Client: The target is a bacterial NTPase with this sequence: MGGNLLITGRPGVGKTTVLRKVADHFGSGAIGFLTEEIREQGKRVGFKVSTLDGREGLLAHVDVSSPYRVGRYGVLVSDFELVAVDPLFRQLNEARLVILDEIGKMELYSKKFVELIFTLLDHPIPLLASITERPHPLADAIKQRPDVELIAVSPSNRNHLPERLVGRLEKMLKV

The starting binder is a 72-residue minibinder: MIFLPKLGGPEYKELSIEELQADPDLIIVYEDENGYPKLIDPDDVEIVSAEYKEYGEDDPVIHYEVTARFKK

Here is the predicted structure of the unmutated complex.
């Protein structure tokens, strides 16, 4: 019996830190990826994706020319798919849970990632993911699923939220 | 409702139905009778109409609202 736990919140509120702490607790039982900013001289210039099993790739950058853009950033959809998405399809049947940061505009340019998300939402494997607060027709449809629980991350709850999420996920995994 | 949640391509270019139907990255989403969004295999349908839309106001997401019918 699986579940879909999605966290929301403003950029910089600590969603990635929350997800990293939960991923650290479950160790090799968790698959997925996290997204981190790339900064040069104090300015944000891009984003990288880091998989839980230690691979990294460029997700988006100001210097990238791409038909897939978010603000000033060109999105490297094929690189994202090779680094983060393709391996998840292969790993799914051997993992205990999936942790994703983020279901957002950049990642949703990937057809493969959309297919993965819809597979995971219907799959019994527990899913913990961050999802964009910005308007997006696909993300907003996902948030409205009856089997999705949305949890807003705030400064007031972010320090205790990892422990709460671990407890919820351990109950879903009952062994 | 049936929609395509995103497309790559030149800013401000509206695609024809033929261009949409030929897109190898085509994603078609419909809402089932219980309100769950589902993916539909583009090879199972023919797009009958498509309306270019922008979703949101600040950095909007481009998508199409479509009507489609199942192929025989």
């Amino acid at each position: 019996m699986g579940g879909n736990l999605l966290i929301t919140g403003r950029p910089g509120v600590g969603k990635t830190t929350v997800l990293r702490k939960v991923a650290d607790h479950f160790g090799s039982g968790a698959i997925g990826f996290l997204t981190e900013e790339i900064r040069e001289q104090g300015k944000r210039v891009g984003f990288k994706v880091s998989t839980l099993d230690g691979r990294e790739g460029l997700l988006a950058h100001v210097d990238v020319s791409s038909p897939y853009r978010v603000g000033r950033y060109g999105v490297l959809v094929s690189d994202f798919e090779l680094v983060a998405v393709d391996p998840l399809f292969r790993q799914l049947n051997e993992a205990r849970l999936v942790i994703l940061d983020e279901i957002g505009k950049m990642e949703l340019y990937s057809k493969k990632f959309v297919e993965l998300i819809f597979t995971l939402l219907d799959h019994p494997i527990p899913l913990l993911a961050s999802i964009t607060e910005r308007p997006h027709p696909l993300a907003d449809a996902i948030k409205q699923r009856p089997d999705v629980e949305l949890i807003a991350v705030s400064p007031s709850n972010r320090n205790h939220l990892p422990e709460r999420l671990v407890g919820r996920l351990e109950k879903m995994l009952k062994v | 409702m049936i929609f395509l949640p995103k497309l790559g391509g030149p800013e401000y270019k509206e695609l024809s139905i033929e261009e949409l139907q030929a897109d190898p990255d085509l994603i078609i989403v419909y809402e089932d009778e219980n309100g769950y969004p589902k993916l539909i295999d583009p090879d199972d349908v023919e797009i009958v109409s498509a309306e270019y839309k922008e979703y949101g106001e600040d950095d909007p997401v481009i998508h199409y609202e479509v009507t489609a019918r199942f192929k025989k």

Where do they meet?

Consultant: On a helical face of the target, with hydrophobic L108, Y109, V114, F118, P137, L138 and A141 among charged K105, K111, E115, D122 and D140. The site also takes in a strand at Y68 and loops at R134 to H136 and R145 to D147. Every structure and outcome here is computed, with nothing measured in a lab.

Client: Each design is compared with the running best, initially the starting binder. What does L7F do? The binder's L7 is in a loop, with no steady target contact.

Consultant: It scores about level, so the running best stays. F7 only grazes target Y109, probably too lightly to matter.

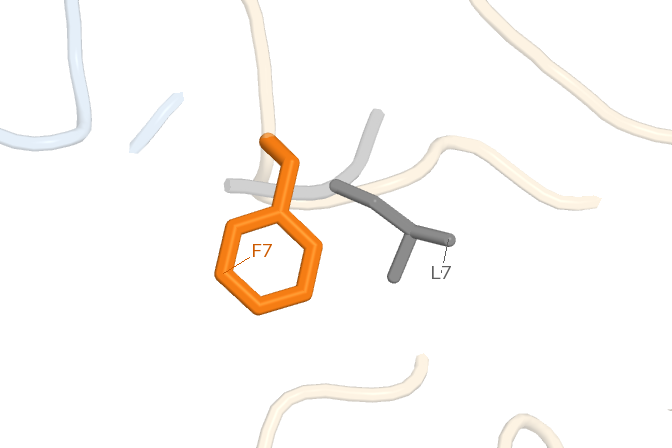
L7F, with no target residue near enough to draw; close-ups show the old side chain in gray, the new in orange and target residues in blue. These views use one predicted model apiece and draw its polar contacts as dashes; only those that persist from model to model count as bonds in the text.

Client: And K6L+Y36E? Loop residue K6 lies against target L108 and Y109, hydrogen-bonding to the Y109 backbone. Strand residue Y36 rests on target R145, P146 and D147.

Consultant: Predicted affinity decreases sharply, and no reliable pose emerges. Leucine cannot make lysine's side-chain hydrogen bond, and glutamate swaps a broad ring for a negative charge near D147. Either could be responsible.

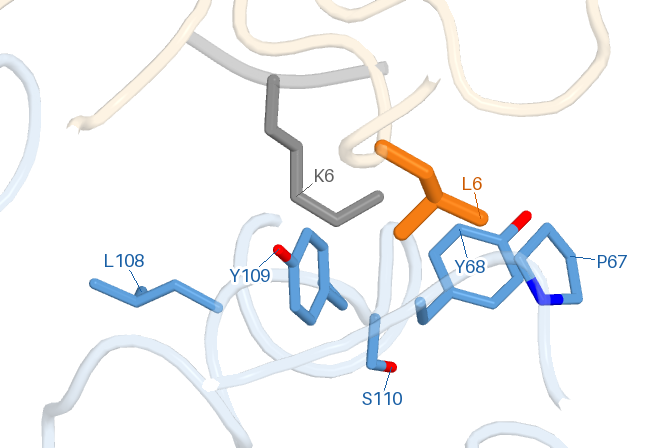
K6L laid onto the earlier pose, near target Y68, L108 and Y109.

Client: What about G9V+L39N? G9, in a loop, brushes target P67, while L39, on a strand, nestles against target V114, E115 and F118.

Consultant: This design scores below the running best. V9 has no steady contact, N39 keeps only F118, and the binder's K6 loses L108 and Y109. A smaller, polar residue may cover that greasy patch poorly, though G9V could contribute.

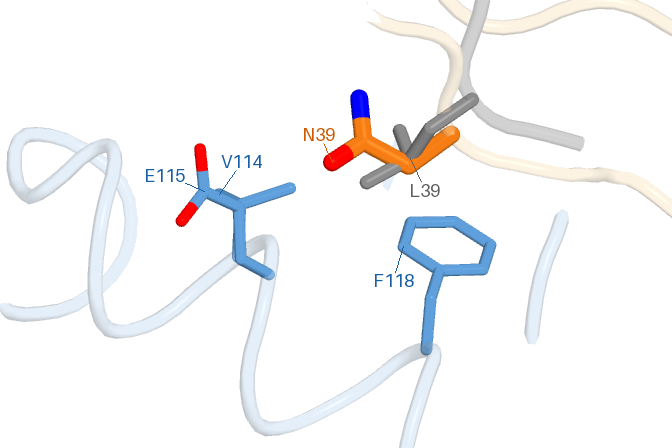
L39N with target V114, E115 and F118.

Client: In D25Q+I27W, loop residue D25 skims target Y68 and K111, and strand residue I27 sits against target K111 and V114.

Consultant: It comes out behind in the prediction. Q25 stays peripheral. W27 keeps both contacts and adds a hydrogen bond to the K111 backbone, but the binder's K6 lets go of L108 and Y109. The bulky ring may shift the binder, although neither substitution is isolated.

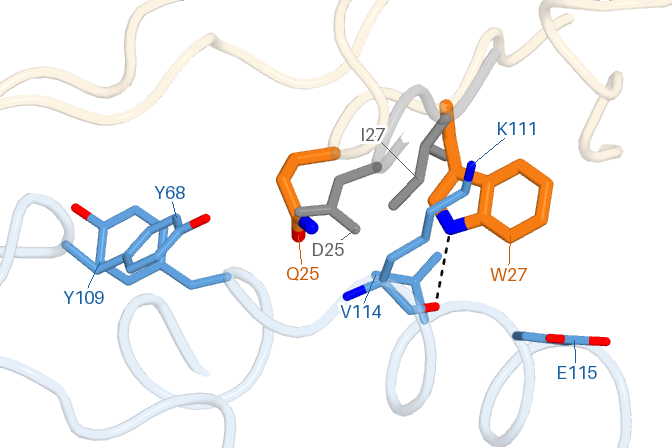
D25Q+I27W near target Y68, K111 and V114.

Client: How does D58F+P60Q fare? Both are in a loop, where D58 grazes target R134 and the P60 backbone hydrogen-bonds to target K105.

Consultant: Predicted affinity decreases. F58 finds no steady partner, Q60 loses the hydrogen bond, and the binder's K6 again leaves L108 and Y109. Proline's rigidity may hold this loop in place, or the acid may suit its positively charged surroundings.

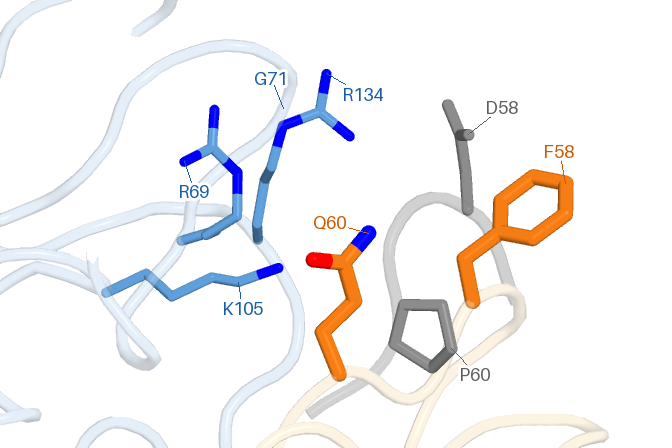
D58F+P60Q with target R69, G71, K105 and R134.

Client: Next is F3L+L39E. Strand residue F3 has no steady target contact, and L39 covers target V114, E115 and F118.

Consultant: The design falls far behind in the prediction, with no dependable pose. Glutamate would put a charge on a hydrophobic patch beside the like-charged E115. That is a plausible cause, but F3L may share the blame.

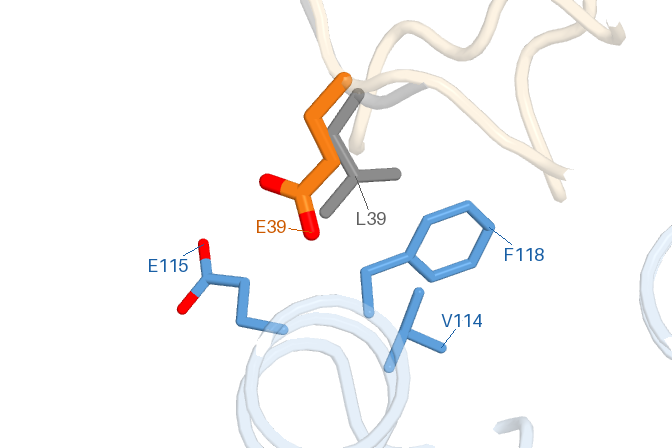
L39E laid onto the earlier pose, with target V114, E115 and F118.

Client: And L26R+L39P? The backbone of loop residue L26 hydrogen-bonds to target K111, and L39 has those same contacts.

Consultant: It scores far below the running best. R26 loses the hydrogen bond and P39 retains only F118. Arginine brings positive charge toward a lysine, and proline tends to distort strands, so both are suspect.

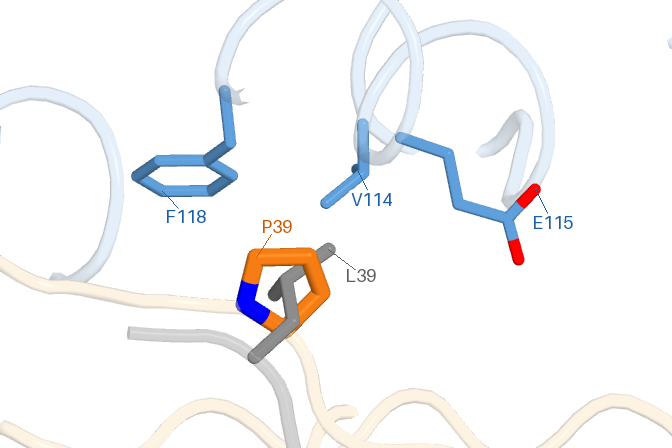
L39P with target V114, E115 and F118.

Client: What about P37A? P37 sits on a strand, against target F118, A141 and R145.

Consultant: Predicted affinity increases, and this becomes the running best. A37 gives up F118 but stays against A141 and gains a backbone hydrogen bond to R145. Unlike proline, alanine has a backbone NH to donate, which may explain the gain.

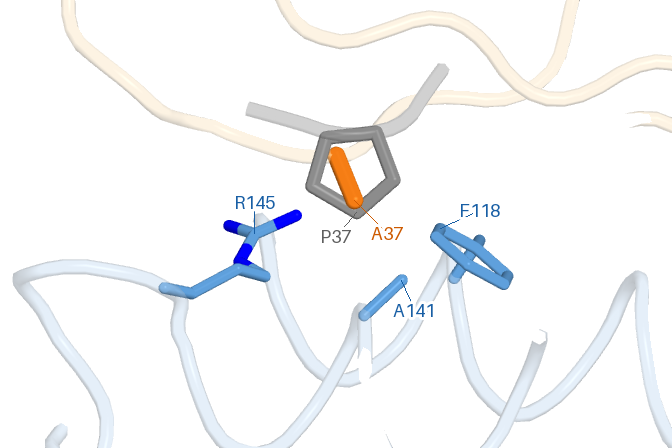
P37A with target F118, A141 and R145.

Client: With P37A carried forward, what does L7F+A68V do? L7 now brushes target P67 and Y68. The binder's A68, on a strand, has no steady target contact.

Consultant: It comes out ahead in the prediction and takes over as the running best. F7 merely grazes target Y109 and V68 makes no steady contact, but the binder's M1 now meets target P137 and L138, and its F3 meets H136. Valine suits strands and might steady the fold. Still, A68V never appears alone, and L7F was neutral on a different background, so neither can take the credit.

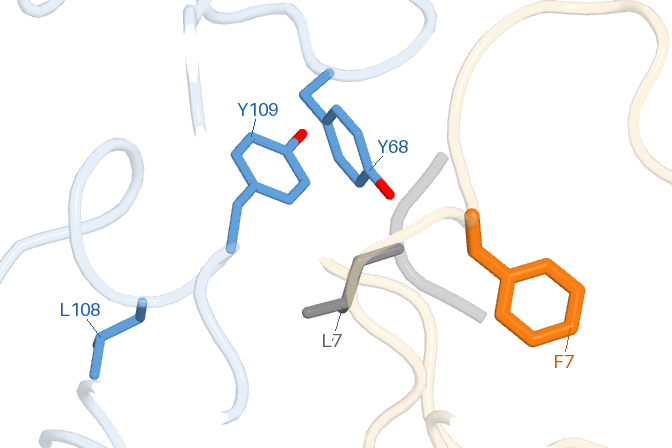
L7F near target Y68, L108 and Y109.

Client: Building on that, what of L39K+G56Y? L39 still covers target V114, E115 and F118, and loop residue G56 skims target P135.

Consultant: Predicted affinity decreases steeply. K39 loses V114, Y56 has no steady contact, and the new M1 and F3 contacts disappear. Even a charge opposite to E115 seems a poor replacement for leucine's hydrophobic fit, though losing a flexible glycine could also hurt.

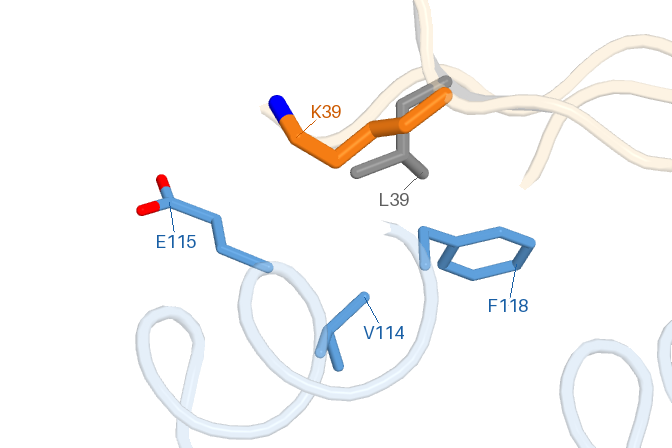
L39K with target V114, E115 and F118.

Client: And L26Y alone, where the backbone hydrogen-bonds to target K111?

Consultant: That scores below the running best. The hydrogen bond goes, as do those M1 and F3 contacts. Since the L26R design lost the same bond, leucine probably helps shape the loop that presents this backbone.

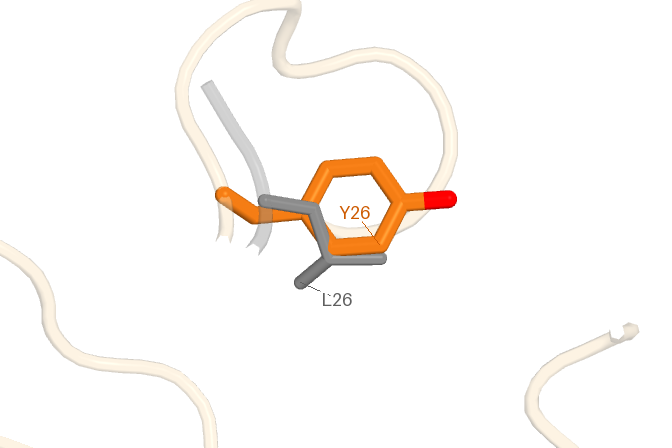
L26Y, with no target residue near enough to draw.

Client: What does N34K do? N34 is in a loop, just reaching target P146.

Consultant: Predicted affinity is essentially unchanged. K34 touches P146 just as lightly, suggesting a tolerant position at the rim. The substitution is not kept.

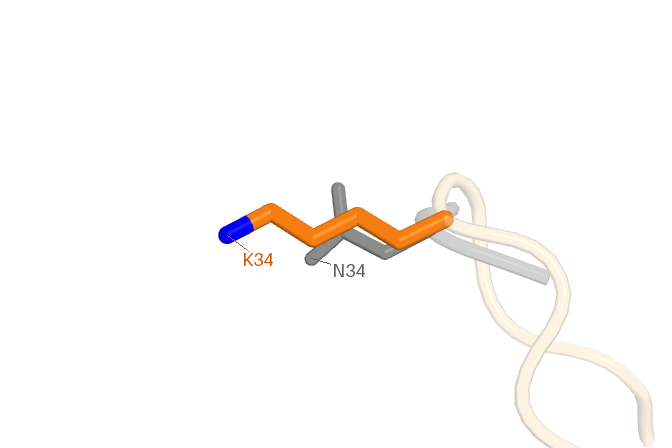
N34K, with no target residue near enough to draw.

Client: And G9N+N34K? G9 currently has no steady target contact, and N34 skims target P146.

Consultant: The pair scores about even with the running best. N9 brushes target P67 and K34 brushes P146, apparently adding little.

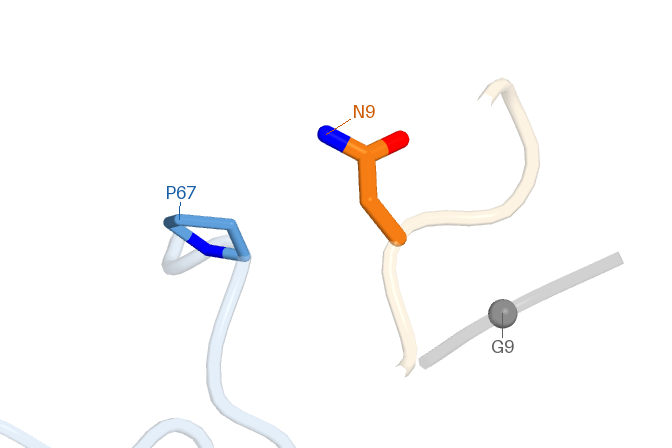
G9N near target P67, with the old binder laid onto the new pose.

Client: What about G9N by itself, from that same uncontacted glycine?

Consultant: It comes out level in the prediction. N9 again grazes target P67, so this loop position appears to accept a small polar side chain without benefit.

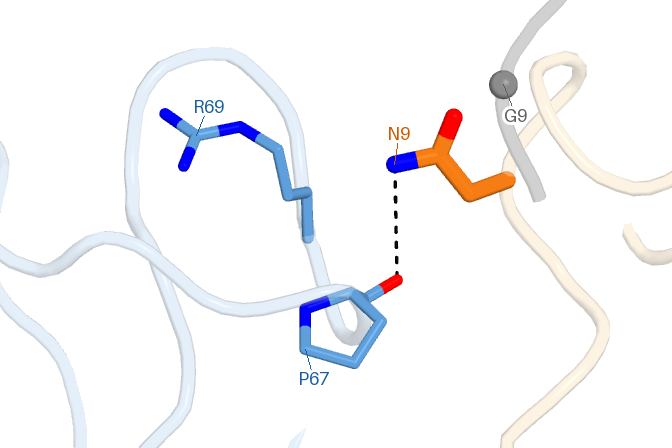
G9N with target P67 and R69.

Client: Then Y55L. Strand residue Y55 lies across target P135, H136, P137 and D140, and hydrogen-bonds to D140.

Consultant: Predicted affinity holds about steady, and the running best stays. L55 loses D140 but keeps the other contacts. Covering the proline-rich stretch seems to matter more than the hydrogen bond, which may be worth little when water can compete for it.

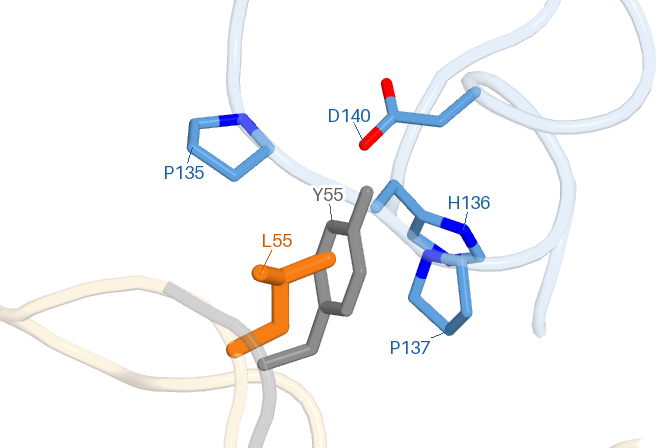
Y55L with target P135, H136, P137 and D140.

Client: How about D25W? D25 now only brushes target K111.

Consultant: It comes out behind in the prediction. W25 presses against K111, while the binder's M1 loses target L138. The contacts don't clearly explain the drop. Both this design and the D25Q one remove a negative charge near that lysine, which may matter.

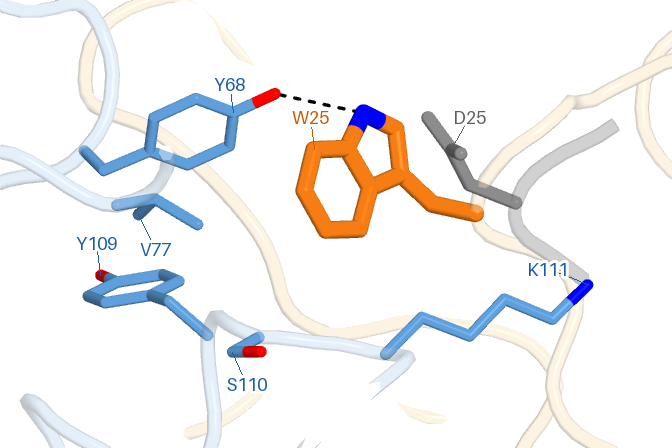
D25W near target Y68, Y109 and K111.

Client: And G35T+H63I? Both are on strands, with G35 skimming target Q144, R145 and P146, and H63 resting on target P137.

Consultant: This scores far below the running best and yields no trustworthy pose. Threonine may crowd a spot that suits glycine, or isoleucine may fit P137 less well than a flat ring. The two effects cannot be separated.

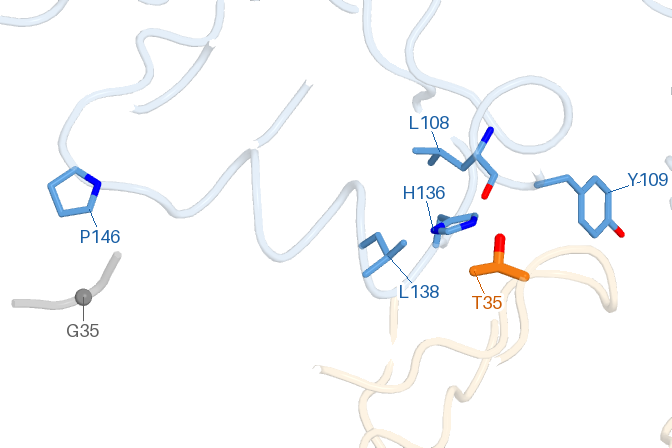
G35T laid onto the earlier pose, with target L108, Y109, H136, L138 and P146.

Client: What about L26F+Y36R? L26 makes its backbone hydrogen bond to target K111, and Y36 lies along target R145, P146 and D147.

Consultant: Predicted affinity decreases. R36 forms a salt bridge with D147 but sits close to the like-charged R145, which may offset it. F26 loses the K111 bond, and the M1 and F3 contacts gained earlier vanish. L26Y alone does much the same, so Y36R need not be the cause.

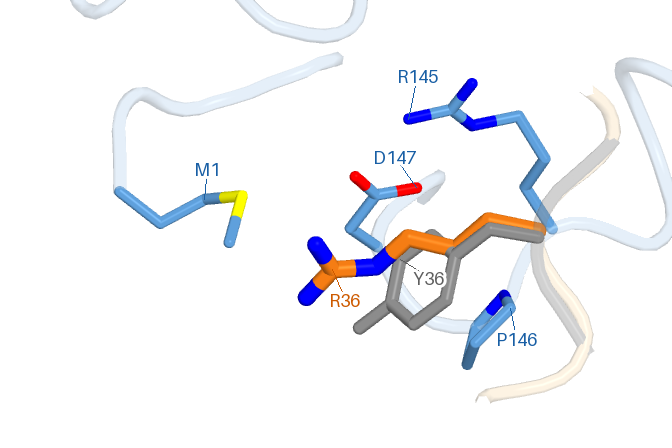
Y36R with target R145, P146 and D147.

Client: Which design is best overall?

Consultant: The one carrying L7F+P37A+A68V, which scores above the start and has a confidently predicted interface: MIFLPKFGGPEYKELSIEELQADPDLIIVYEDENGYAKLIDPDDVEIVSAEYKEYGEDDPVIHYEVTVRFKK

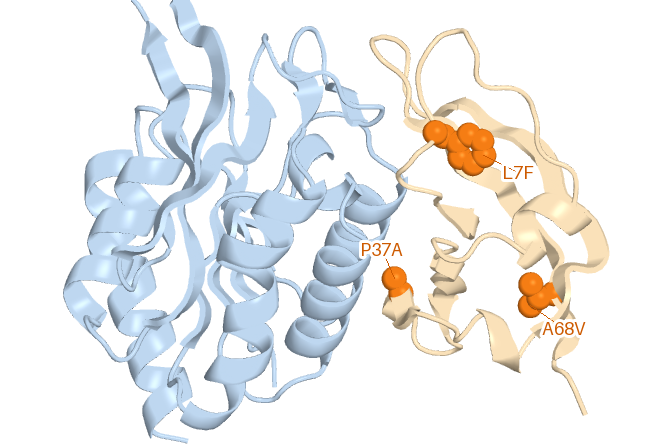
The final complex, with the target in pale blue, the binder in pale orange and side chains that differ from the start as orange spheres.

Client: So what does this target want from a binder?

Consultant: The predictions favor hydrophobic cover for its helical face. Binder I27, V29 and L39 lie over target V114, F118 and L138, while M1, F3, V61 and H63 gather around target H136 to L138. Position 55 covers target P135 to P137 with either tyrosine or leucine, and Y36 lies along the R145 loop.

Around that cover, they favor well-placed polar groups. Alanine at binder position 37 allows a backbone hydrogen bond to target R145, and leucine at 26 preserves one to K111. In the final model, binder K38 also pairs with target D122, and D59 with K105.

They argue against proline at 37, aromatics at 26 and tryptophan at 25. Polar, charged or proline replacements for L39 also look unwise, though each came with a second substitution. The same caveat applies to changing G35, Y36, P60 or H63. Binder positions 9 and 34 appear tolerant, but the substitutions tried there bring no predicted gain.